# Minibinder variants against Clostridium RNA polymerase sigma-D factor

The target is RNA polymerase sigma-D factor from Clostridium, possibly a single domain of it.

Target sequence: MTLKEKDKLKEEVVKKYIPLVKYIASRVIIGKTKYVEYEDLVGYGMVGLMDALEKFDESKGMKFSSYASIRIKGSMIDELRKNSPISKGAMDKLNK

Starting binder: ESVAEFLLRVLRFLIRRARRTGDRWTRRAARRYMEFVGEFRPRNRASPESSRTFSSLEAEFRN

A model of the two together, with the target as the first chain:
Amino acid sequence: MTLKEKDKLKEEVVKKYIPLVKYIASRVIIGKTKYVEYEDLVGYGMVGLMDALEKFDESKGMKFSSYASIRIKGSMIDELRKNSPISKGAMDKLNK
Amino acid sequence: ESVAEFLLRVLRFLIRRARRTGDRWTRRAARRYMEFVGEFRPRNRASPESSRTFSSLEAEFRN
């Protein structure tokens, strides 16, 4: 697979998965509007999607959507944890 | 809003957040995201407006 083919696939995947980023942000924001805005989570979620695209390994048998969801949500949670007075315990409960 | 416009809006957010806060993680994320969006420029070459916006954001990041 050439770099050109990989780049074209990235563009298509980004376009396809922007709605997933927005959906996850809408779920993560619940009860946190004092600390973060929805659009902030979308921005950090896109960093997570980018990271998923760079690191996804098809040979491991995980669907890209599942892998990307993990990376997107993780990026949002990391940002919340870094800039929030919320304890690690509270953040762990919100991940459930 | 087009996909290109959305991607540039997110880039602007990351760069400006990094500059305002001085947060090292956010600056690193902004740099990585800027490189990521830059990879699409040959495929997104159709819009001179998008190219100017991206170049302006690159300059803002470096200053």

All structures and changes in binding described here are computed predictions, not measurements.

1. A29G+R32K is made on the starting binder, the initial baseline. A29 rests on target V47, while R32 lies against target M50 and pairs with D51. Binding is evaluated for this variant and is predicted to suffer badly. K32 keeps the salt bridge but leaves M50, and G29 only grazes V47. Lost packing and glycine's tendency to loosen helices may both contribute.

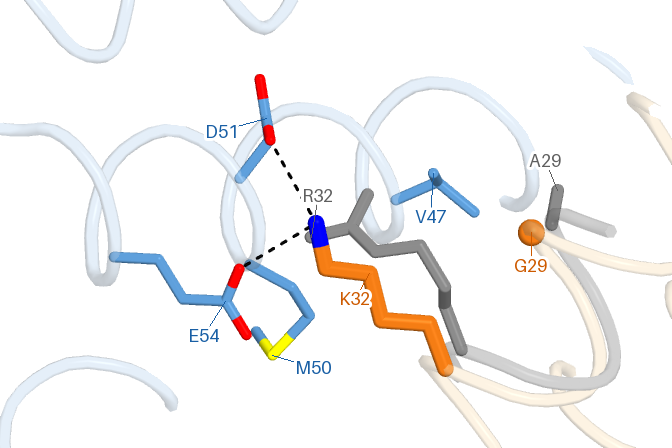
Binder edits R32K+A29G near target V47, M50, D51 and E54, with old side chains gray, new ones orange and target residues blue. Here and below, any dashes link polar atoms that lie close in one sampled model; the description keeps to bonds found in a majority of the models.

2. L7I+F36M changes a leucine that brushes target V14 and M46 and a ring seated on target V14, M50 and L53. Binding is expected to decrease relative to the baseline. I7 brushes only V14, and M36 retains only M50, suggesting that methionine covers this nonpolar patch less fully.

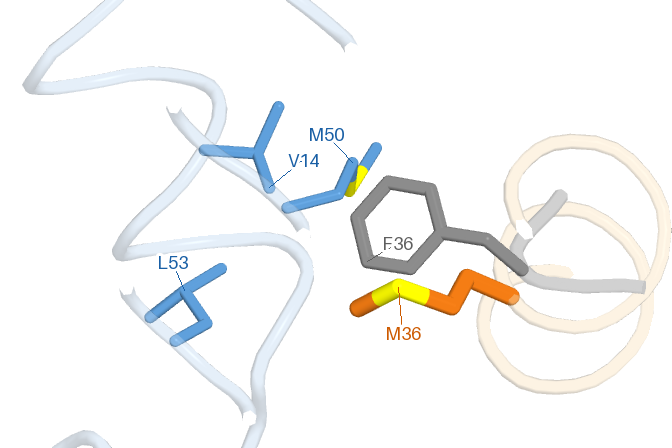
Binder edit F36M with target V14, M50 and L53.

3. R17K+E39D alters two charged residues: R17 pairs with target D40 and E79, and binder E39 pairs with target K10 while sitting near D7. The modelled interaction roughly keeps the strength of the baseline, which stays in place. The salt bridges survive, K17 adds packing against target Y44, and D39 avoids D7. Preserving charge seems sufficient here.

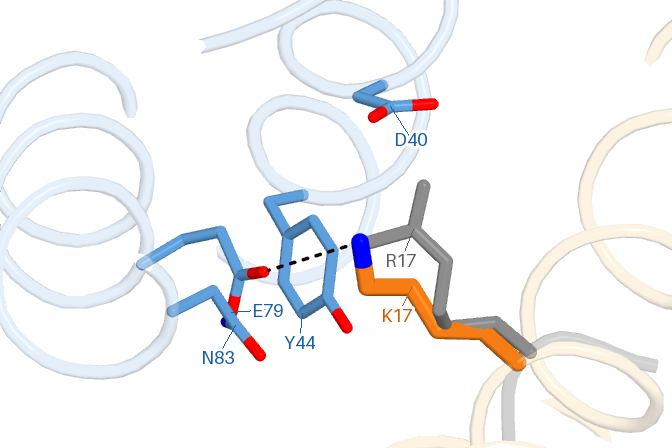
Binder edit R17K with target D40, Y44, E79 and N83.

4. F6L+T26D replaces a ring nestled among target I18, K22, V42 and M46 and a threonine hydrogen-bonded to target Y44. On a quick pass, the pair seems to hurt predicted binding severely. No reliable bound arrangement emerges. Leucine may underfill the ring's site, or the new charge may be poorly accommodated.

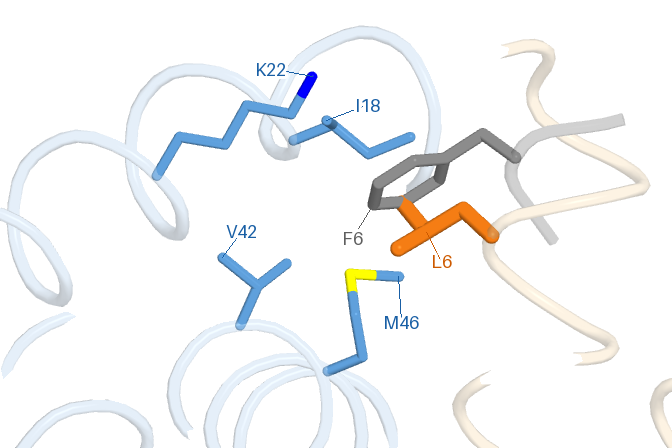
Binder edit F6L with target I18, K22, V42 and M46.

5. F6Y+R43A changes the same ring and an arginine lying against target E11. In simulations of the complex, the variant binds far less favorably than the baseline. Y6 keeps target I18 and K22 but loses V42 and M46, A43 makes no lasting contact, and packing shifts along binder helix 1. The added hydroxyl may be unwelcome in a largely nonpolar site.

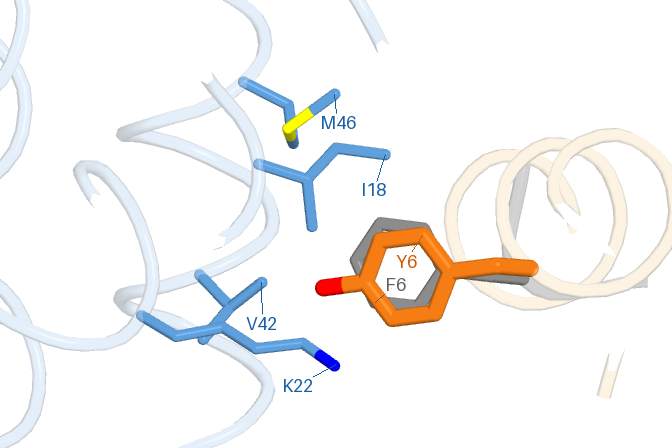
Binder edit F6Y with target I18, K22, V42 and M46.

6. D23L+N44H changes a loop aspartate paired with target K82 and an asparagine with no steady partner. The computed evaluation shows a large loss of binding. H44 hydrogen-bonds to target E11, but L23 only skims target N83, and binder V10 leaves target G43 and M46. The new bond apparently cannot offset the lost salt bridge and packing.

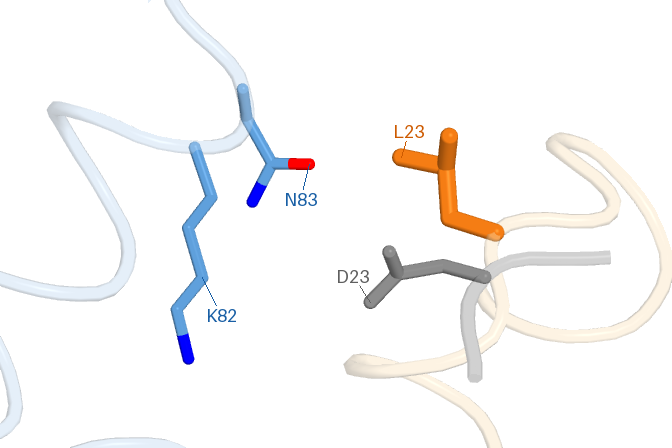
Binder edit D23L with target K82 and N83.

7. L7F+R17G replaces the leucine at the edge of target V14 and M46 and the arginine bridging target D40 and E79. Binding is expected to fall far below the baseline. The binder cannot be placed with confidence. Glycine cannot form those salt bridges and may weaken helix 1, while the larger F7 could crowd its neighbors.

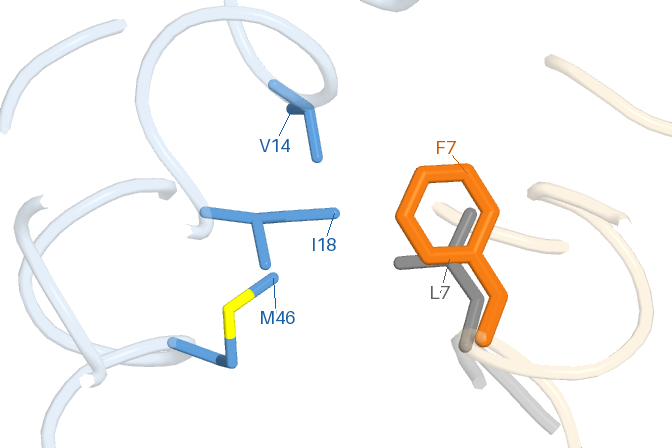
Binder edit L7F with target V14, I18 and M46.

8. Y33F+F36Y moves a hydroxyl between two rings: Y33 contacts target M46 and M50, and F36 covers target V14, M50 and L53. The predicted interaction loses strength against the baseline. F33 keeps both methionines, whereas Y36 loses L53, and binder E39 separates from target K10. This points toward the hydroxyl at position 36, although neither edit is tested alone.

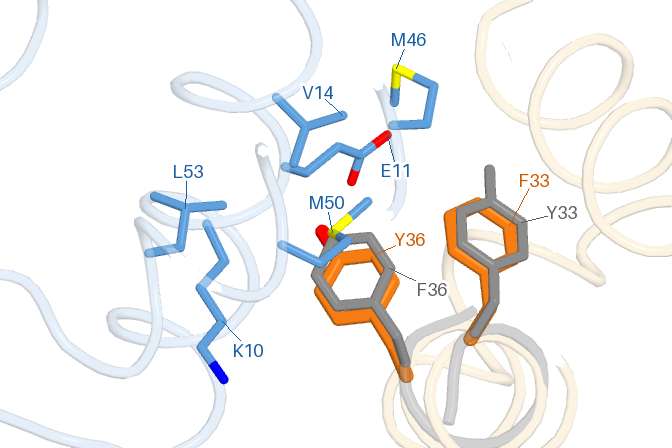
Binder edits F36Y+Y33F with target K10, V14, M46, M50 and L53.

9. F13I+R32F changes a ring lying over target D40, G43 and Y44 and the arginine on target M50 and D51. At a quick look, the prediction is weaker binding. I13 contacts target E39 instead, and F32 lies against target M50, D51 and E54 without a salt bridge. Both put nonpolar groups beside acids, probably a poor match.

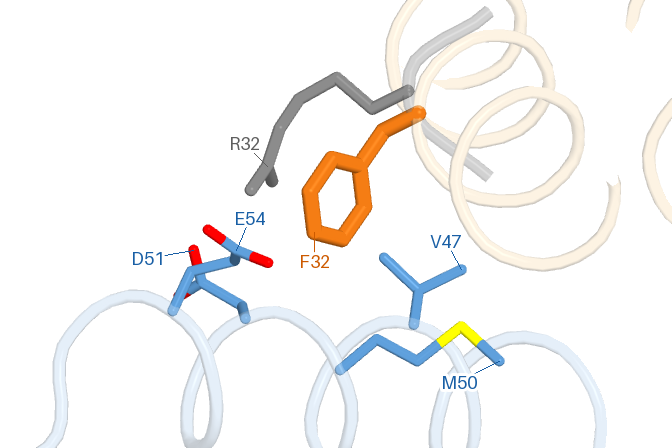
Binder edit R32F with target V47, M50, D51 and E54.

10. L14F+Y33R replaces a leucine touching target Y44 and V47 and the tyrosine on target M46 and M50. The simulated variant binds much less favorably than the baseline. Its position on the target is uncertain. Extra bulk at 14 and a charge against the methionines are both plausible causes.

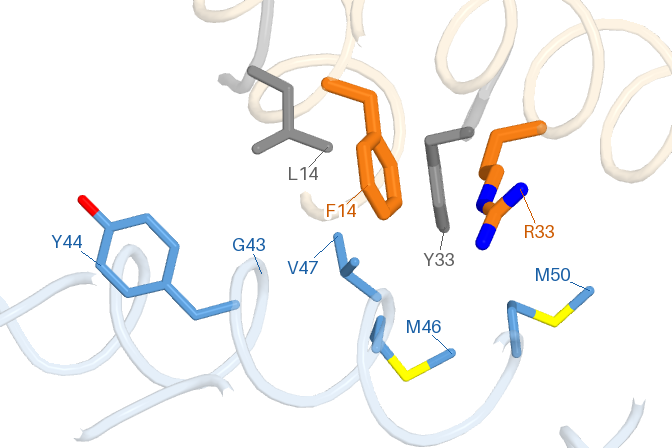
Binder edits L14F+Y33R with target G43, Y44, M46, V47 and M50.

11. L14N+F36D changes the leucine on target Y44 and V47 and the ring on target V14, M50 and L53. When evaluated, the pair sharply reduces predicted binding. No dependable complex is found, likely because short polar side chains give up nonpolar packing and are costly to remove from water.

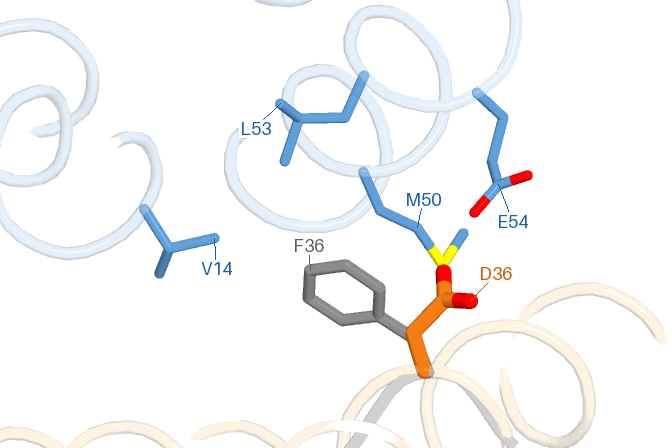
Binder edit F36D, laid onto the earlier design's pose, with target V14, M50, L53 and E54.

12. F6E+N44Y replaces the ring among target I18, K22, V42 and M46 and the unpartnered binder N44. Binding is expected to drop steeply from the baseline. The model offers no trustworthy placement. Glutamate could in principle pair with K22, but it probably suits the rest of that site poorly.

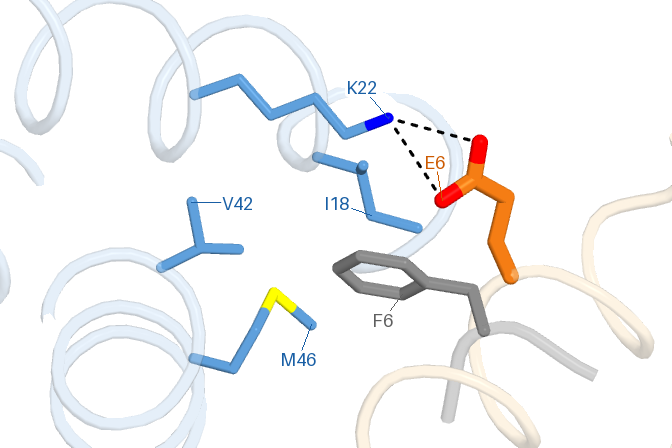
Binder edit F6E with target I18, K22, V42 and M46.

13. R32V+E39W changes the binder's salt-bridge partners for target D51 and K10, the first of which also touches target M50. The computed interaction loses considerable strength against the baseline. The bound geometry is unresolved. Neither replacement can form a salt bridge, and valine is less comfortable in a helix, which may explain the result.

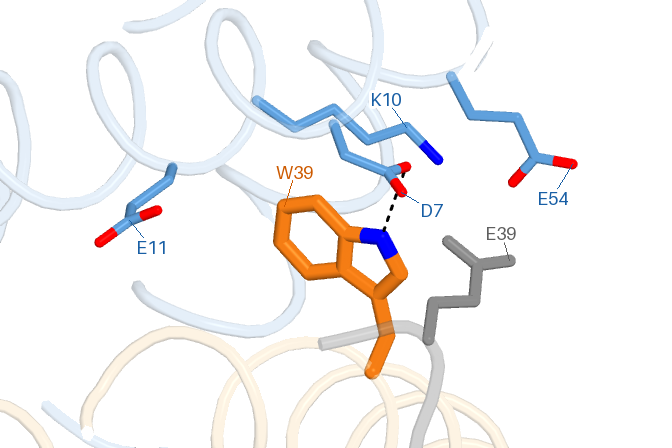
Binder edit E39W with target D7, K10, E11 and E54.

14. W25R+A29M replaces a tryptophan leaning on target K82 and the alanine on target V47. On a quick pass, the pair seems to help predicted binding, and it becomes the baseline. R25 pairs with target E79 despite the nearby K82, and M29 reaches target Y44 as well as V47. Binder R17 gives up E79, and T26 loses its hydrogen bond to Y44. Fuller packing and the new charge pair may outweigh those losses, but their shares cannot be separated.

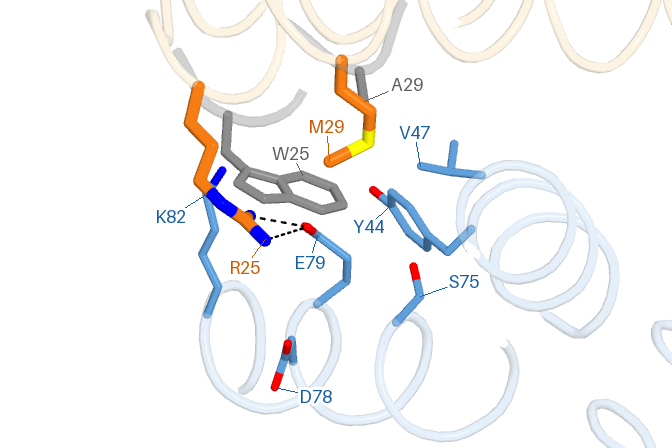
Binder edits A29M+W25R with target Y44, V47, E79 and K82.

15. F13N+P42N changes the ring over target D40, G43 and Y44 and a proline with no regular target contact. In simulation, the variant binds far less favorably than the new baseline. No clear binding mode appears, so contacts cannot explain the loss. Asparagine may be too short to engage the target from position 13.

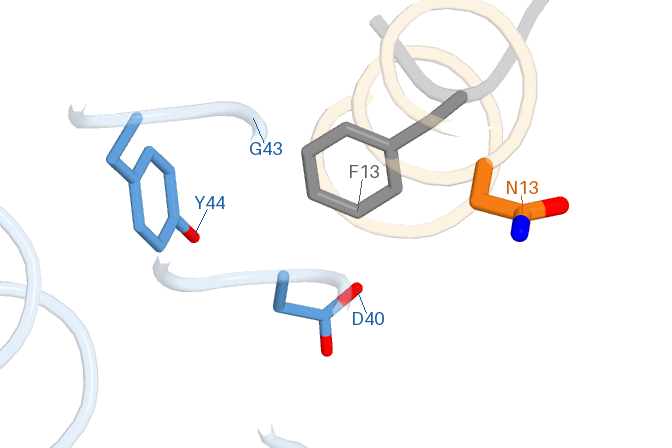
Binder edit F13N with target D40, G43 and Y44.

16. F6H+V10Y alters the ring on target I18, K22, V42 and M46 and a valine fitted against target G43 and M46. Evaluation predicts much weaker binding. The binder finds no convincing position. Glycine lets a helix approach closely, so tyrosine may not fit opposite G43, and histidine makes position 6 more polar.

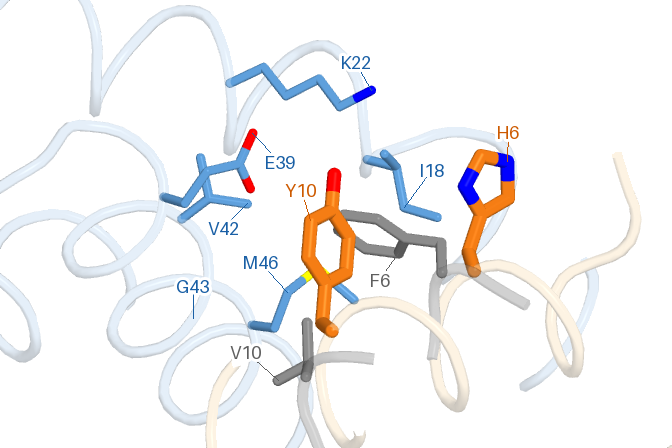
Binder edits V10Y+F6H with target I18, K22, V42, G43 and M46.

17. E39Y+F40E replaces the glutamate paired with target K10 and a ring now touching target D7, K10, E11 and V14. Binding is expected to decrease greatly relative to the baseline. The complex is too uncertain for contacts to be assigned. Binder E40 would sit near the acidic D7 and E11 and cover V14 poorly, a plausible penalty.

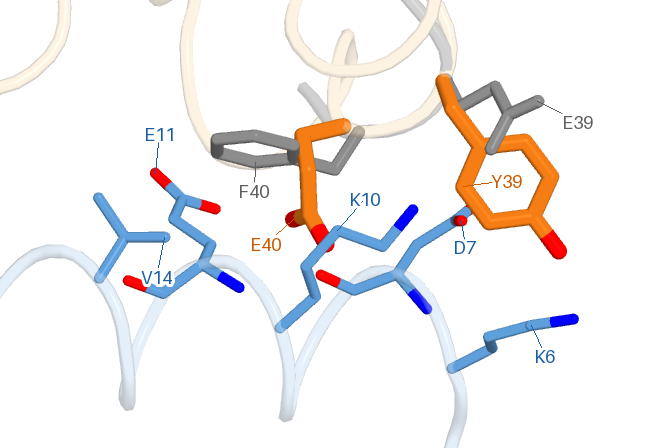
Binder edits F40E+E39Y, laid onto the earlier design's pose, with target D7, K10, E11 and V14.

18. F13R+F40M replaces the ring over target D40, G43 and Y44 and the ring on target D7, K10, E11 and V14. The predicted interaction gains strength over the baseline, and both edits are carried forward. R13 forms salt bridges with target E37 and D40 and lies along target E39, while M40 keeps E11 and V14. Binder Y33 picks up target V47 as L14 releases it. A long, positive side chain probably suits this acidic patch, though M40 may also contribute.

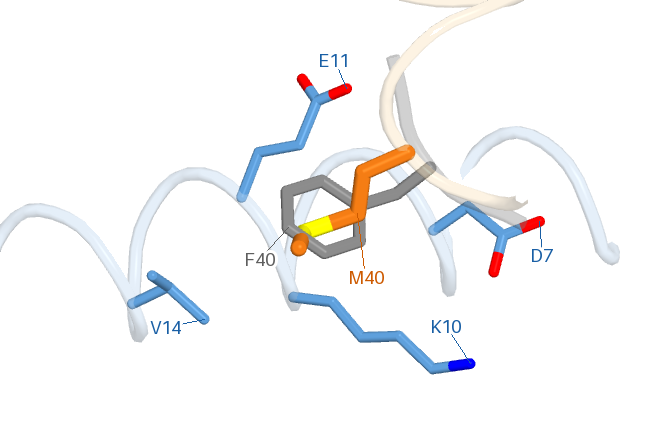
Binder edit F40M with target D7, K10, E11 and V14.

19. E39T+R43L changes the glutamate between target K10 and D7 and an arginine that now only grazes target K8 and E11. On a quick pass, the pair seems about neutral for predicted binding, so the baseline stands. T39 hydrogen-bonds to K10, and L43 has no steady partner. That bond and relief of repulsion from D7 may balance the lost salt bridge.

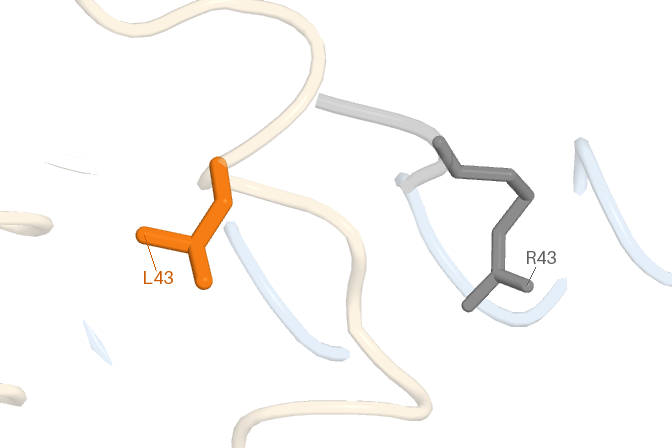
Binder edit R43L, with the old binder laid onto the new pose and no target residue close enough to draw.

The best design is variant 18, which carries F13R+W25R+A29M+F40M. It is predicted to bind far better than the starting binder, with a confidently modelled interface.

Final binder: ESVAEFLLRVLRRLIRRARRTGDRRTRRMARRYMEFVGEMRPRNRASPESSRTFSSLEAEFRN

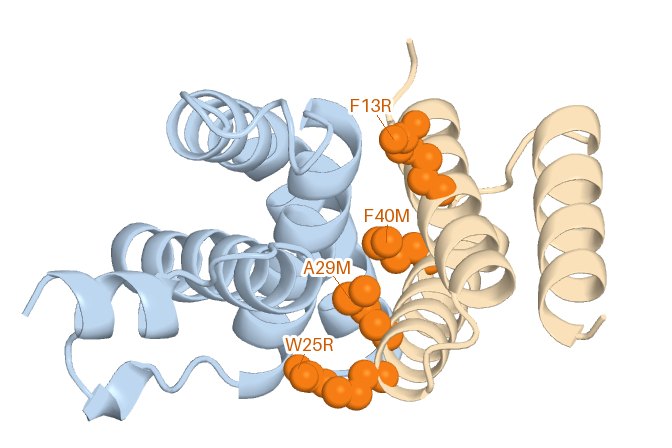
The final complex, with the target pale blue, the binder pale orange and side chains that differ from the start as orange spheres.

The predictions favor a nonpolar center surrounded by matched charges, although paired edits make each position's role an inference. In the center, they favor phenylalanine at binder 6, against target I18, K22, V42 and M46, and at binder 36, against target V14, M50 and L53. A compact V10 fits opposite target G43, while binder L14, M29 and Y33 cover target Y44, M46 and V47. At binder 40, methionine or phenylalanine covers target V14.

Around that center, the predictions favor long, positive side chains at binder 13 and 17, facing the target's E37 and D40 patch, and arginine at 32, facing target D51 and E54. Binder D23 supplies an acid for target K82. The role of binder R25 is less certain, since its salt bridge to target E79 is absent from the final model. Binder 39 accepts an acid or a small hydrogen-bonding residue toward target K10, and binder 43 appears to contribute little.

The predictions disfavor polar or charged replacements in the nonpolar center, even an added hydroxyl at binder 6 or 36. They also argue against extra bulk at binder 7, 10 or 14, glycine in the interface helices, an acid at 40, and nonpolar replacements for the charges at 23 and 32.